Mutations in a minibinder against recombination endonuclease VII

The target was recombination endonuclease VII from Streptomyces, possibly a single domain of it.

Target sequence: MVQLGAIQCLHCRQCKPLSEFSKLNVSGDPRPYCKPCNAERVRLRHYNVTREFVEQLLLIQEGKCAICGDPAPAEVTMHIDHDHACCPVGRSCGACVRGLLCNRCNYHGLGWYEALPPQLRTFGLLNSYLSLPPARRLRMEVTPPAAA

Starting binder: MSKLIKKVVEKGLETKNEKLFKLAARLKELVDSGKMSEKKADKFAKIILKYADDPMMLAFLLSLINAILQAEKAGEMTEAAEKVFERHFHHHHR

Folding the sequences together gives this model.
Amino acid sequence: MVQLGAIQCLHCRQCKPLSEFSKLNVSGDPRPYCKPCNAERVRLRHYNVTREFVEQLLLIQEGKCAICGDPAPAEVTMHIDHDHACCPVGRSCGACVRGLLCNRCNYHGLGWYEALPPQLRTFGLLNSYLSLPPARRLRMEVTPPAAA
Amino acid sequence: MSKLIKKVVEKGLETKNEKLFKLAARLKELVDSGKMSEKKADKFAKIILKYADDPMMLAFLLSLINAILQAEKAGEMTEAAEKVFERHFHHHHR
């Protein structure tokens, strides 16, 4: 009904005002996702990972930044970190995702550190993360062995 | 010693933060040895003061400044040290 001005989000199933949705496809069947659910969908597609994989990362990281160990503030989504040597354009193939980081460690830690020549990279906490990031540990456990 | 490096020392005294003293000493060493201009050192000092209350950020900055100092002492990585310095200021101060 026009008077209600609300539709149900396909993902979270909540009925929300139209202002909480992006514009619908003019020519097609709309799959309306509210702005937060659409942002999640775009983020997962951008990094080529599933929600289940990100949830497993968060579980293995105990809800904390993989580098500094600080918990994510309420309502703040941690950054998905990936190896820019593998995928330099800012999207990820999925396989080069390393972990979930707070904004500080993502931009102000790894950004500076990975720009250093390797022989100058002597910071233990950053080296530990890069040598065995949570995503690699998770993939080693869920990837079946090659067929004998 | 530049005014901004002196302010880093003063902030370290106020907060009793050892990392601020170490950061100031490293910047002073780079300036005194001629390996870093006073102008570049002041840019670093501004960033240190901006993050003076963030222990992890200070640890990152100390690691970076120590790497620059090590590279400058070796005489082999002036371009690398300069690129890391420029990336920090251009990335953060756009």
């Amino acid at each position: 009904m026009v008077q209600l001005g609300a539709i149900q989000c396909l993902h979270c199933r909540q009925c929300k005002p139209l202002s909480e949705f992006s514009k619908l496809n003019v020519s097609g069947d709309p799959r309306p996702y509210c702005k937060p659910c659409n942002a999640e969908r775009v983020r997962l597609r951008h990094y080529n990972v599933t929600r289940e994989f990100v949830e497993q990362l968060l579980l293995i990281q105990e809800g904390k930044c993989a580098i500094c160990g600080d918990p994510a503030p309420a309502e703040v989504t941690m950054h998905i970190d990936h190896d820019h040597a593998c995928c330099p354009v800012g999207r990820s193939c999925g396989a080069c995702v390393r972990g979930l980081l707070c904004n500080r460690c993502n931009y102000h830690g790894l950004g500076w550190y990975e720009a250093l020549p390797p022989q100058l990279r002597t910071f233990g906490l950053l080296n530990s993360y890069l040598s065995l990031p949570p995503a690699r540990r998770l993939r080693m456990e869920v990837t079946p062995p090659a067929a004998a | 010693m530049s005014k901004l490096i002196k302010k880093v020392v003063e902030k370290g005294l106020e907060t009793k933060n050892e990392k601020l003293f170490k950061l100031a000493a490293r910047l002073k060493e780079l300036v005194d040895s001629g390996k870093m201009s006073e102008k570049k050192a002041d840019k670093f000092a501004k960033i240190i003061l901006k993050y003076a209350d963030d222990p992890m950020m200070l640890a990152f900055l100390l690691s970076l400044i120590n790497a620059i100092l090590q590279a400058e002492k070796a005489g082999e990585m002036t371009e690398a040290a300069e690129k890391v310095f420029e990336r920090h200021f251009h990335h953060h101060h756009r």

All structures and changes in binding below were computed, and none was checked by experiment.

The first variant changed binder serine 63 to aspartate, leucine 64 to alanine and alanine 80 to arginine, and was less likely to bind, by the model. Asp63 and Ala64 still met target Phe123 and Trp112, respectively, while Arg80 only grazed target Pro117. A charge beside one aromatic ring and a shorter side chain beside another probably suited this greasy surface poorly. The starting design remained the incumbent.

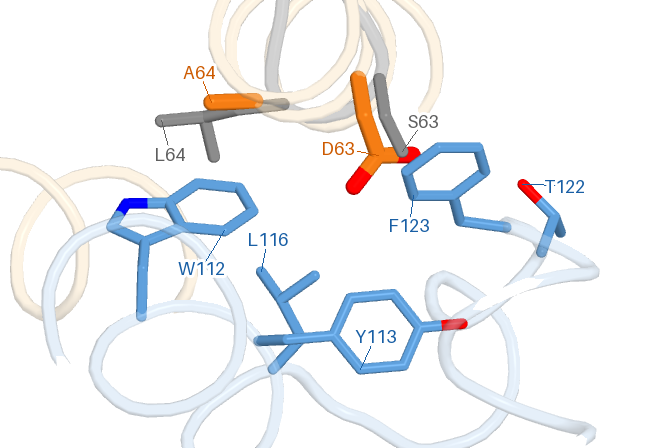
Serine 63 to aspartate and leucine 64 to alanine near target Phe123 and Trp112, with old side chains gray, new ones orange and target residues blue. Dashes in these pictures mark polar contacts in a single prediction; a bond that most other predictions lack is treated as absent in the text.

Changing tyrosine 51 to threonine and histidine 88 to glutamine raised the predicted likelihood of binding. Thr51 gave up the tyrosine's faint contact with target His108. Gln88 stayed against target Trp112, and its amide added a hydrogen bond to the target's Tyr107 backbone. That may have helped, although the whole binder also shifted. This became the incumbent.

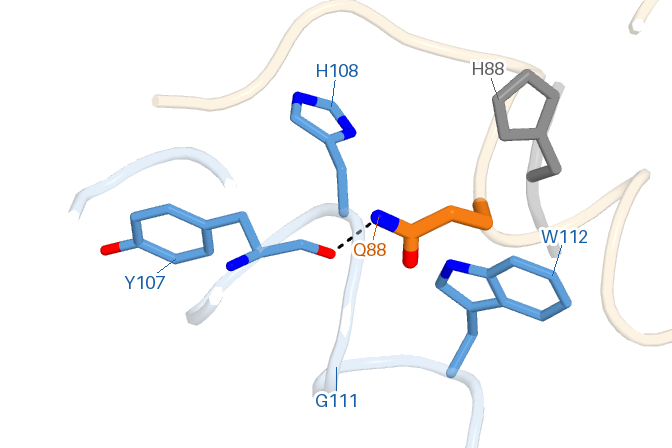
Histidine 88 to glutamine, with target Tyr107 and Trp112.

With alanine 67 changed to leucine and alanine 80 to aspartate, the model found binding far less likely and could not place the binder reliably. The alanines had rested against target Leu120 and Pro117, so extra bulk and charge may have fitted that hydrophobic loop badly.

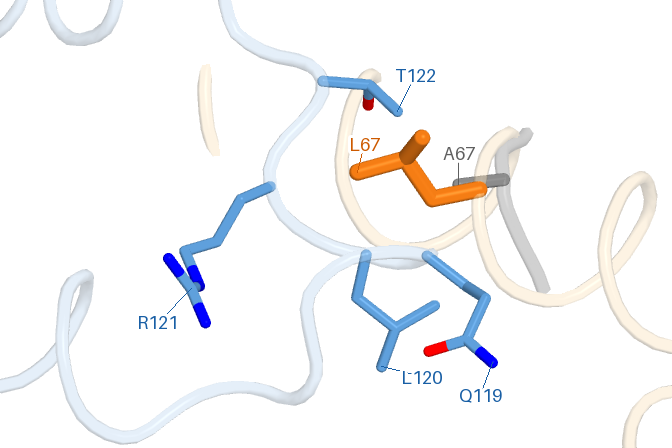
Alanine 67 to leucine, overlaid on the earlier pose near target Leu120.

Isoleucine 47 to tryptophan with methionine 57 to valine was more likely to bind, by the model. Ile47 had made no lasting contact, whereas the larger indole reached target His108 and Trp112 and hydrogen-bonded to the histidine. Val57 kept target His108 and traded Trp112 for Arg104 as the pose moved. Either mutation could have helped, and both were carried forward.

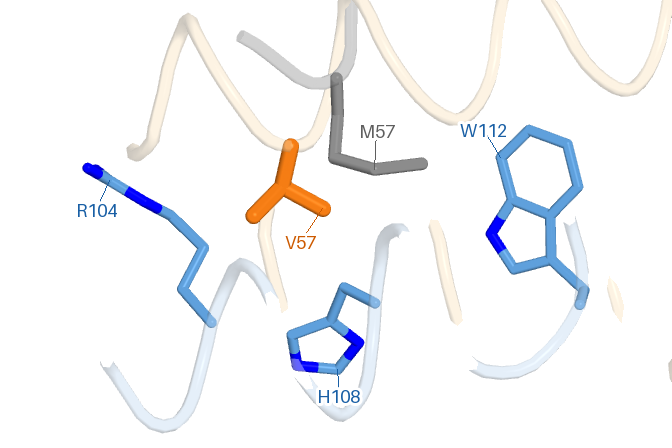
Methionine 57 to valine among target Arg104, His108 and Trp112.

Phenylalanine 60 to tyrosine with leucine 64 to isoleucine made predicted binding much less likely. Tyr60 occupied the same pocket of target Cys105, His108, Gly109, Phe123 and Leu126, and Ile64 still touched target Trp112. The contacts did not explain the drop, though burying a hydroxyl can be costly.

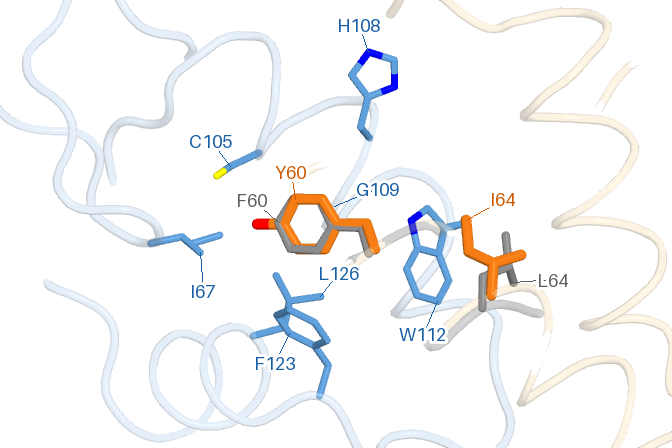
Phenylalanine 60 to tyrosine and leucine 64 to isoleucine, with target His108, Trp112 and Phe123.

The variant with serine 63 to isoleucine and glutamine 88 to arginine was far less likely to bind, by the model. Ile63 met target Phe123 just as serine had, so its bulk gained no new partner. Gln88 by now only brushed target Tyr107, His108 and Trp112, and arginine brushed His108 alone. These small differences left the size of the loss unexplained.

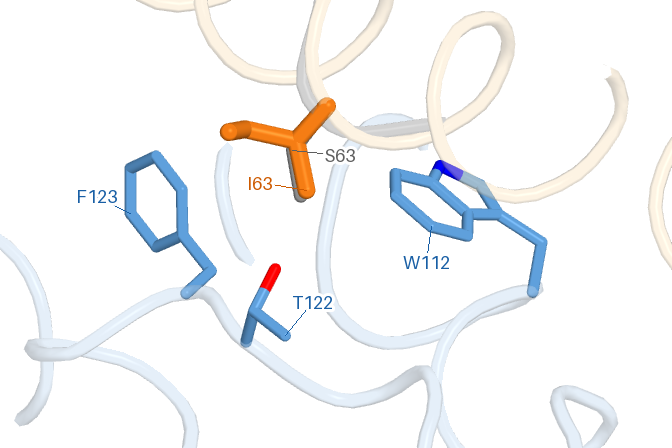
Serine 63 to isoleucine beside target Thr122 and Phe123.

Phenylalanine 60 to histidine, glutamate 76 to leucine and glutamine 88 to lysine together sharply lowered the modelled chance of binding. No dependable complex emerged. Binder Glu76 and Gln88 had been only marginal contacts, which made the polar imidazole in Phe60's largely hydrophobic pocket the likeliest suspect.

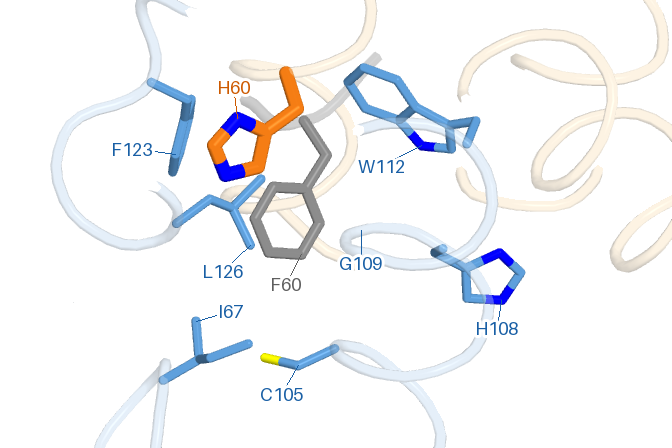
Phenylalanine 60 to histidine, superimposed on the earlier pose near target Cys105, Phe123 and Leu126.

Mutating aspartate 54 to tyrosine and methionine 56 to phenylalanine left the binder less likely to bind, by the model. Tyr54 touched target Arg104 but could not form the salt bridge. Phe56 left Arg104 and added target Ile67, Cys105, Phe123 and Leu126. The pose shifted and binder Trp47 lost its packing with target His108, so the bigger rings may have cost contacts elsewhere.

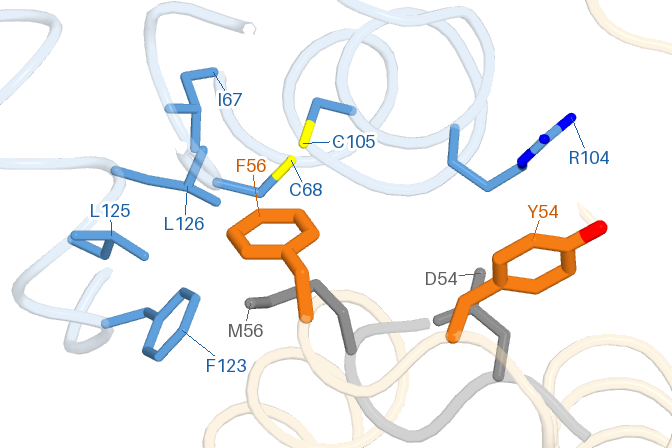
Methionine 56 to phenylalanine and aspartate 54 to tyrosine, with target Cys68, Arg104 and Leu125.

Serine 63 to methionine plus leucine 64 to valine came out far less likely to bind in the prediction. Met63 reached beyond target Phe123 to Tyr113 and Leu126, and Val64 kept target Trp112. However, binder Trp47 lost its hydrogen bond and binder Gln70 left target Leu120. The pair perhaps disturbed how the helix sat.

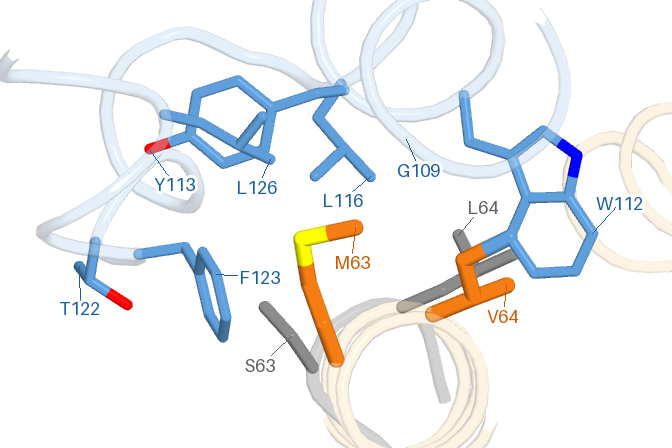
Serine 63 to methionine and leucine 64 to valine near target Trp112, Tyr113 and Phe123.

When phenylalanine 60 to tyrosine was paired with alanine 67 to glutamine, the model rated binding much less likely and gave no trustworthy placement. Phe60 had filled its pocket and Ala67 had touched target Leu116. Both mutations brought polar groups to nonpolar surfaces, a plausible source of the loss.

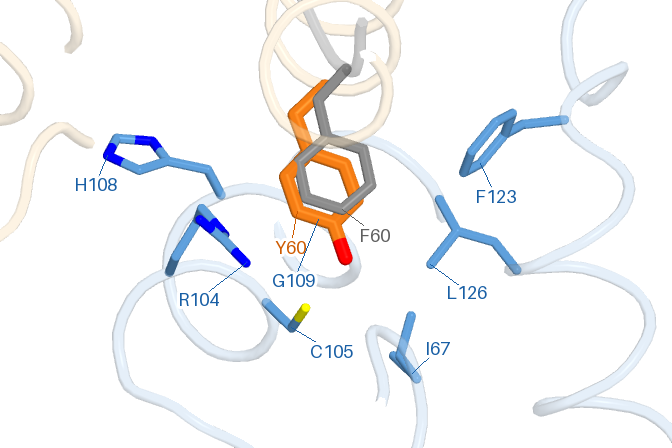
Phenylalanine 60 to tyrosine among target Cys105, His108 and Phe123.

Methionine 56 to alanine with valine 57 to serine was much less likely to bind, by the model, and its docking was uncertain. Met56 had covered target Cys68, Arg104 and Leu125, and Val57 had covered Arg104 and His108. Shrinking both presumably removed too much hydrophobic surface.

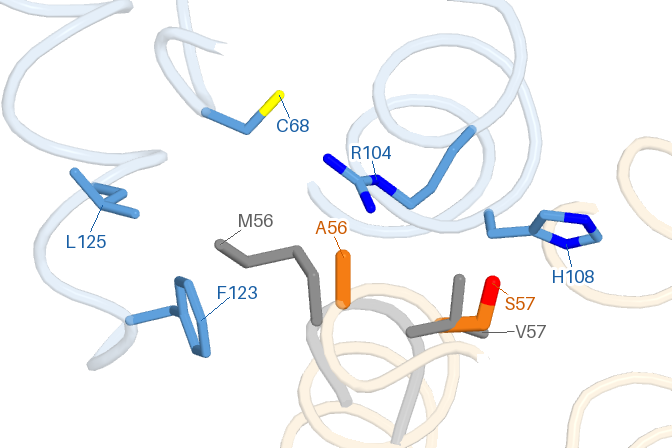
Methionine 56 to alanine and valine 57 to serine, laid onto the earlier pose by target Arg104, His108 and Leu125.

Changing leucine 64 to alanine, glutamate 76 to aspartate and arginine 87 to glutamate cut the predicted likelihood of binding steeply. Ala64 still touched target Trp112, and the other two positions remained peripheral. Binder Trp47 lost its hydrogen bond to target His108, which binder Val57 also left. Every replacement of Leu64 so far had accompanied a loss, hinting that its shape mattered.

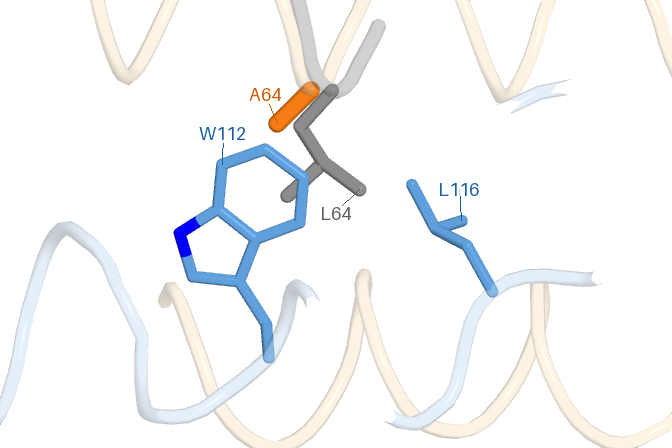
Leucine 64 to alanine beside target Trp112 and Leu116.

For threonine 51 to glycine with glutamine 70 to methionine, the model judged binding less likely. Thr51 had come to rest on target His108 and Gln70 on target Leu120. Neither replacement held its contact, and binder Trp47 also came away from His108. Glycine offers no side chain and may have loosened its helix.

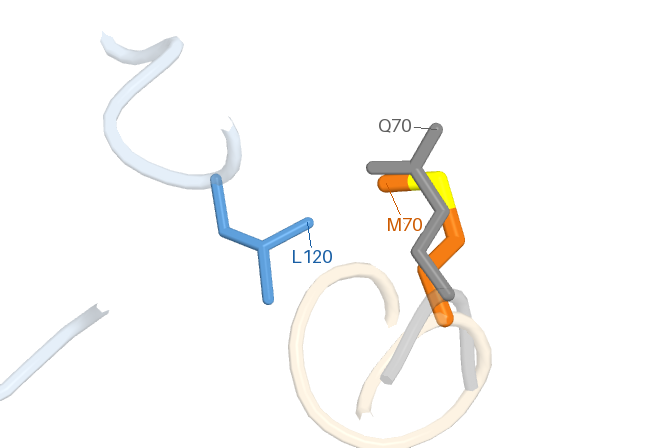
Glutamine 70 to methionine near target Leu120.

Threonine 51 to valine, aspartate 54 to serine and phenylalanine 89 to methionine gave a variant more likely to bind, by the model. Val51, with a methyl replacing the hydroxyl, touched target Arg104 and Trp112 as well as His108. Met89 reached target Trp112, where phenylalanine had made no lasting contact.

Ser54 stayed against target Arg104 without the salt bridge, but in the shifted pose binder Asp53 supplied one and the backbone of binder Lys50 added a hydrogen bond. Binder Trp47 left target His108. Wider hydrophobic coverage probably helped, and all three mutations entered the incumbent.

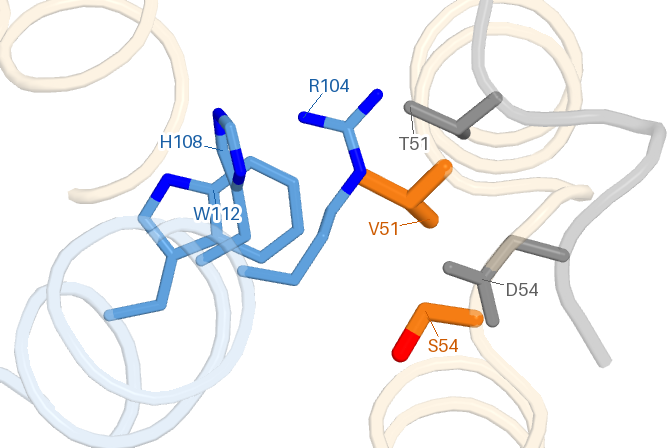
Threonine 51 to valine and aspartate 54 to serine, with target Arg104, His108 and Trp112.

With alanine 59 to glycine, phenylalanine 60 to isoleucine and alanine 81 to glycine, predicted binding became far less likely, and the model settled on no reliable pose. Ala59 had touched target Phe123, and binder Ala81 had skimmed target Leu116 and Leu120. Phe60 had spanned target Gly109, Trp112, Tyr113, Leu116, Phe123 and Leu126. Isoleucine probably could not replace that ring, and glycines tend to weaken helices.

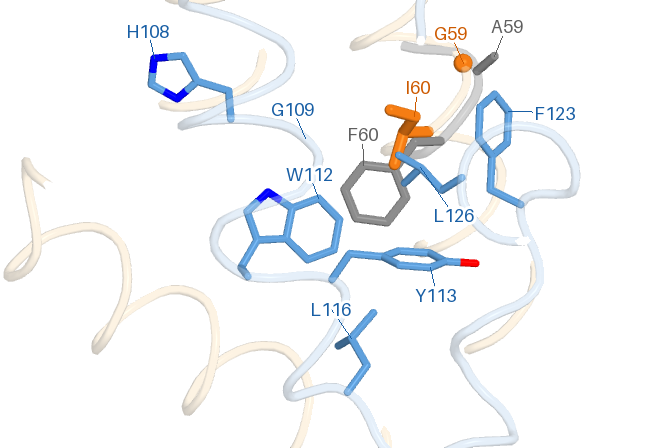
Phenylalanine 60 to isoleucine and alanine 59 to glycine near target Trp112 and Phe123.

The model put serine 54 to glutamine with histidine 93 to aspartate as much less likely to bind. Gln54 still met target Arg104, while Asp93 lost a faint contact with target Tyr107. Despite some gains elsewhere, binder Lys50 and Val51 both lost their hold on Arg104, suggesting that the longer side chain crowded this corner.

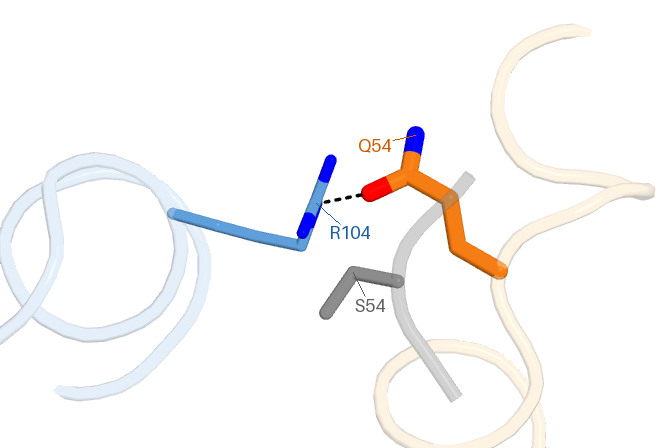
Serine 54 to glutamine beside target Arg104.

Phenylalanine 60 to tyrosine with methionine 77 to glutamine was far less likely to bind, by the model, and could not be docked with confidence. Met77 had lain against target Leu120, so both mutations again added polarity at hydrophobic contacts. Tyr60 had now lost alongside three different partners, which pointed toward the hydroxyl without isolating it.

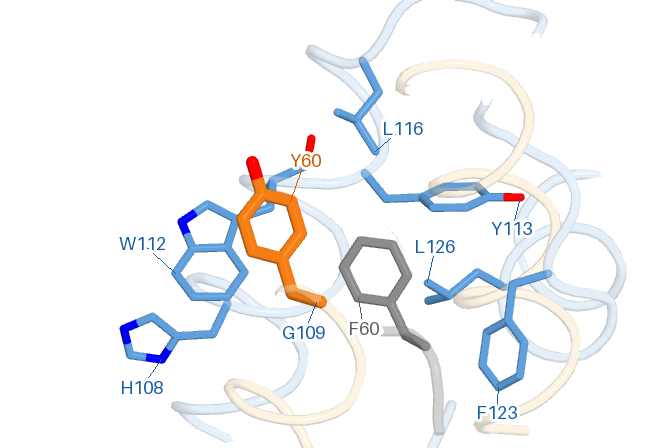
Phenylalanine 60 to tyrosine, overlaid on the earlier pose among target Trp112, Tyr113 and Phe123.

Alanine 81 to proline with arginine 94 to aspartate greatly reduced the computed likelihood of binding. Binder Arg94 had formed salt bridges with target Asp81 and Glu114 and hydrogen bonds with target His84 and Asn106. Asp94 made only glancing contacts, probably because it was short and faced like charges. Pro81 lost alanine's light contacts and may have bent its helix.

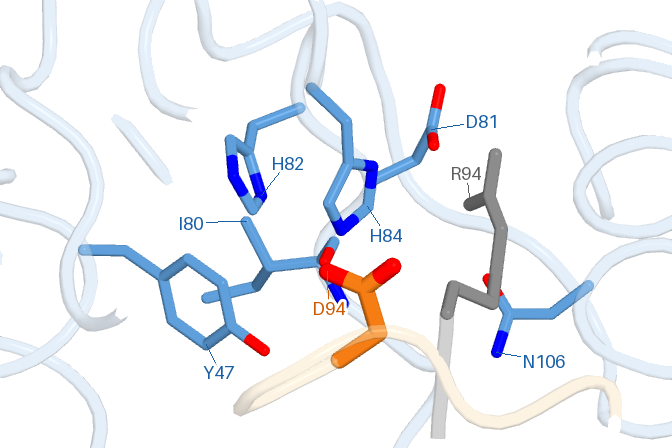
Arginine 94 to aspartate near target Asp81, His84 and Asn106, with the old binder laid onto the new pose.

The best design was therefore the incumbent carrying Trp47, Val51, Ser54, Val57, Gln88 and Met89. By the model, it was far more likely to bind than the starting design.

Final binder: MSKLIKKVVEKGLETKNEKLFKLAARLKELVDSGKMSEKKADKFAKWILKVADSPMVLAFLLSLINAILQAEKAGEMTEAAEKVFERQMHHHHR

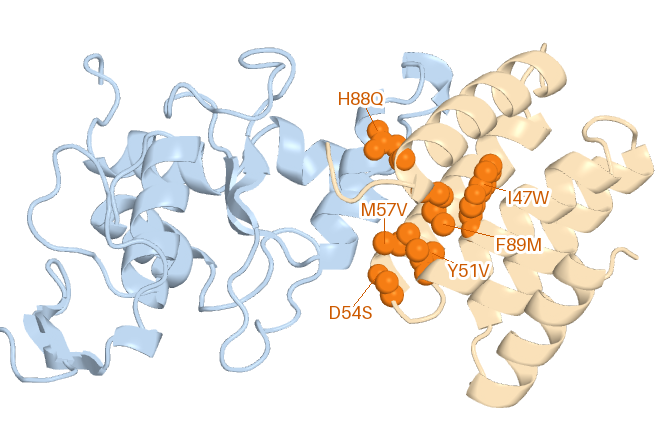
The final complex, with the target pale blue, the binder pale orange and side chains that differ from the start as orange spheres.

Mutations always came in groups, so these preferences were inferred. The predictions favored a hydrophobic core built around binder Phe60, seated among target Trp112, Tyr113, Leu116, Phe123 and Leu126. They favored Met56 and Leu64 flanking it, with small residues at 59, 63, 67 and 80. Target Trp112 was best covered by nonpolar side chains, including binder Val51, Leu61, Val84, Phe85 and Met89, with neutral Gln88 alongside.

At the edges, the predictions favored Val51, Val57 and a small Ser54 around target Arg104, with binder Asp53 supplying the countercharge, and arginine at 94 facing target Asp81 and Glu114. They disfavored variants that replaced Phe60 or Leu64, enlarged the small positions, added polarity against the hydrophobic face, put a positive charge at 88, or brought glycine or proline into the helices.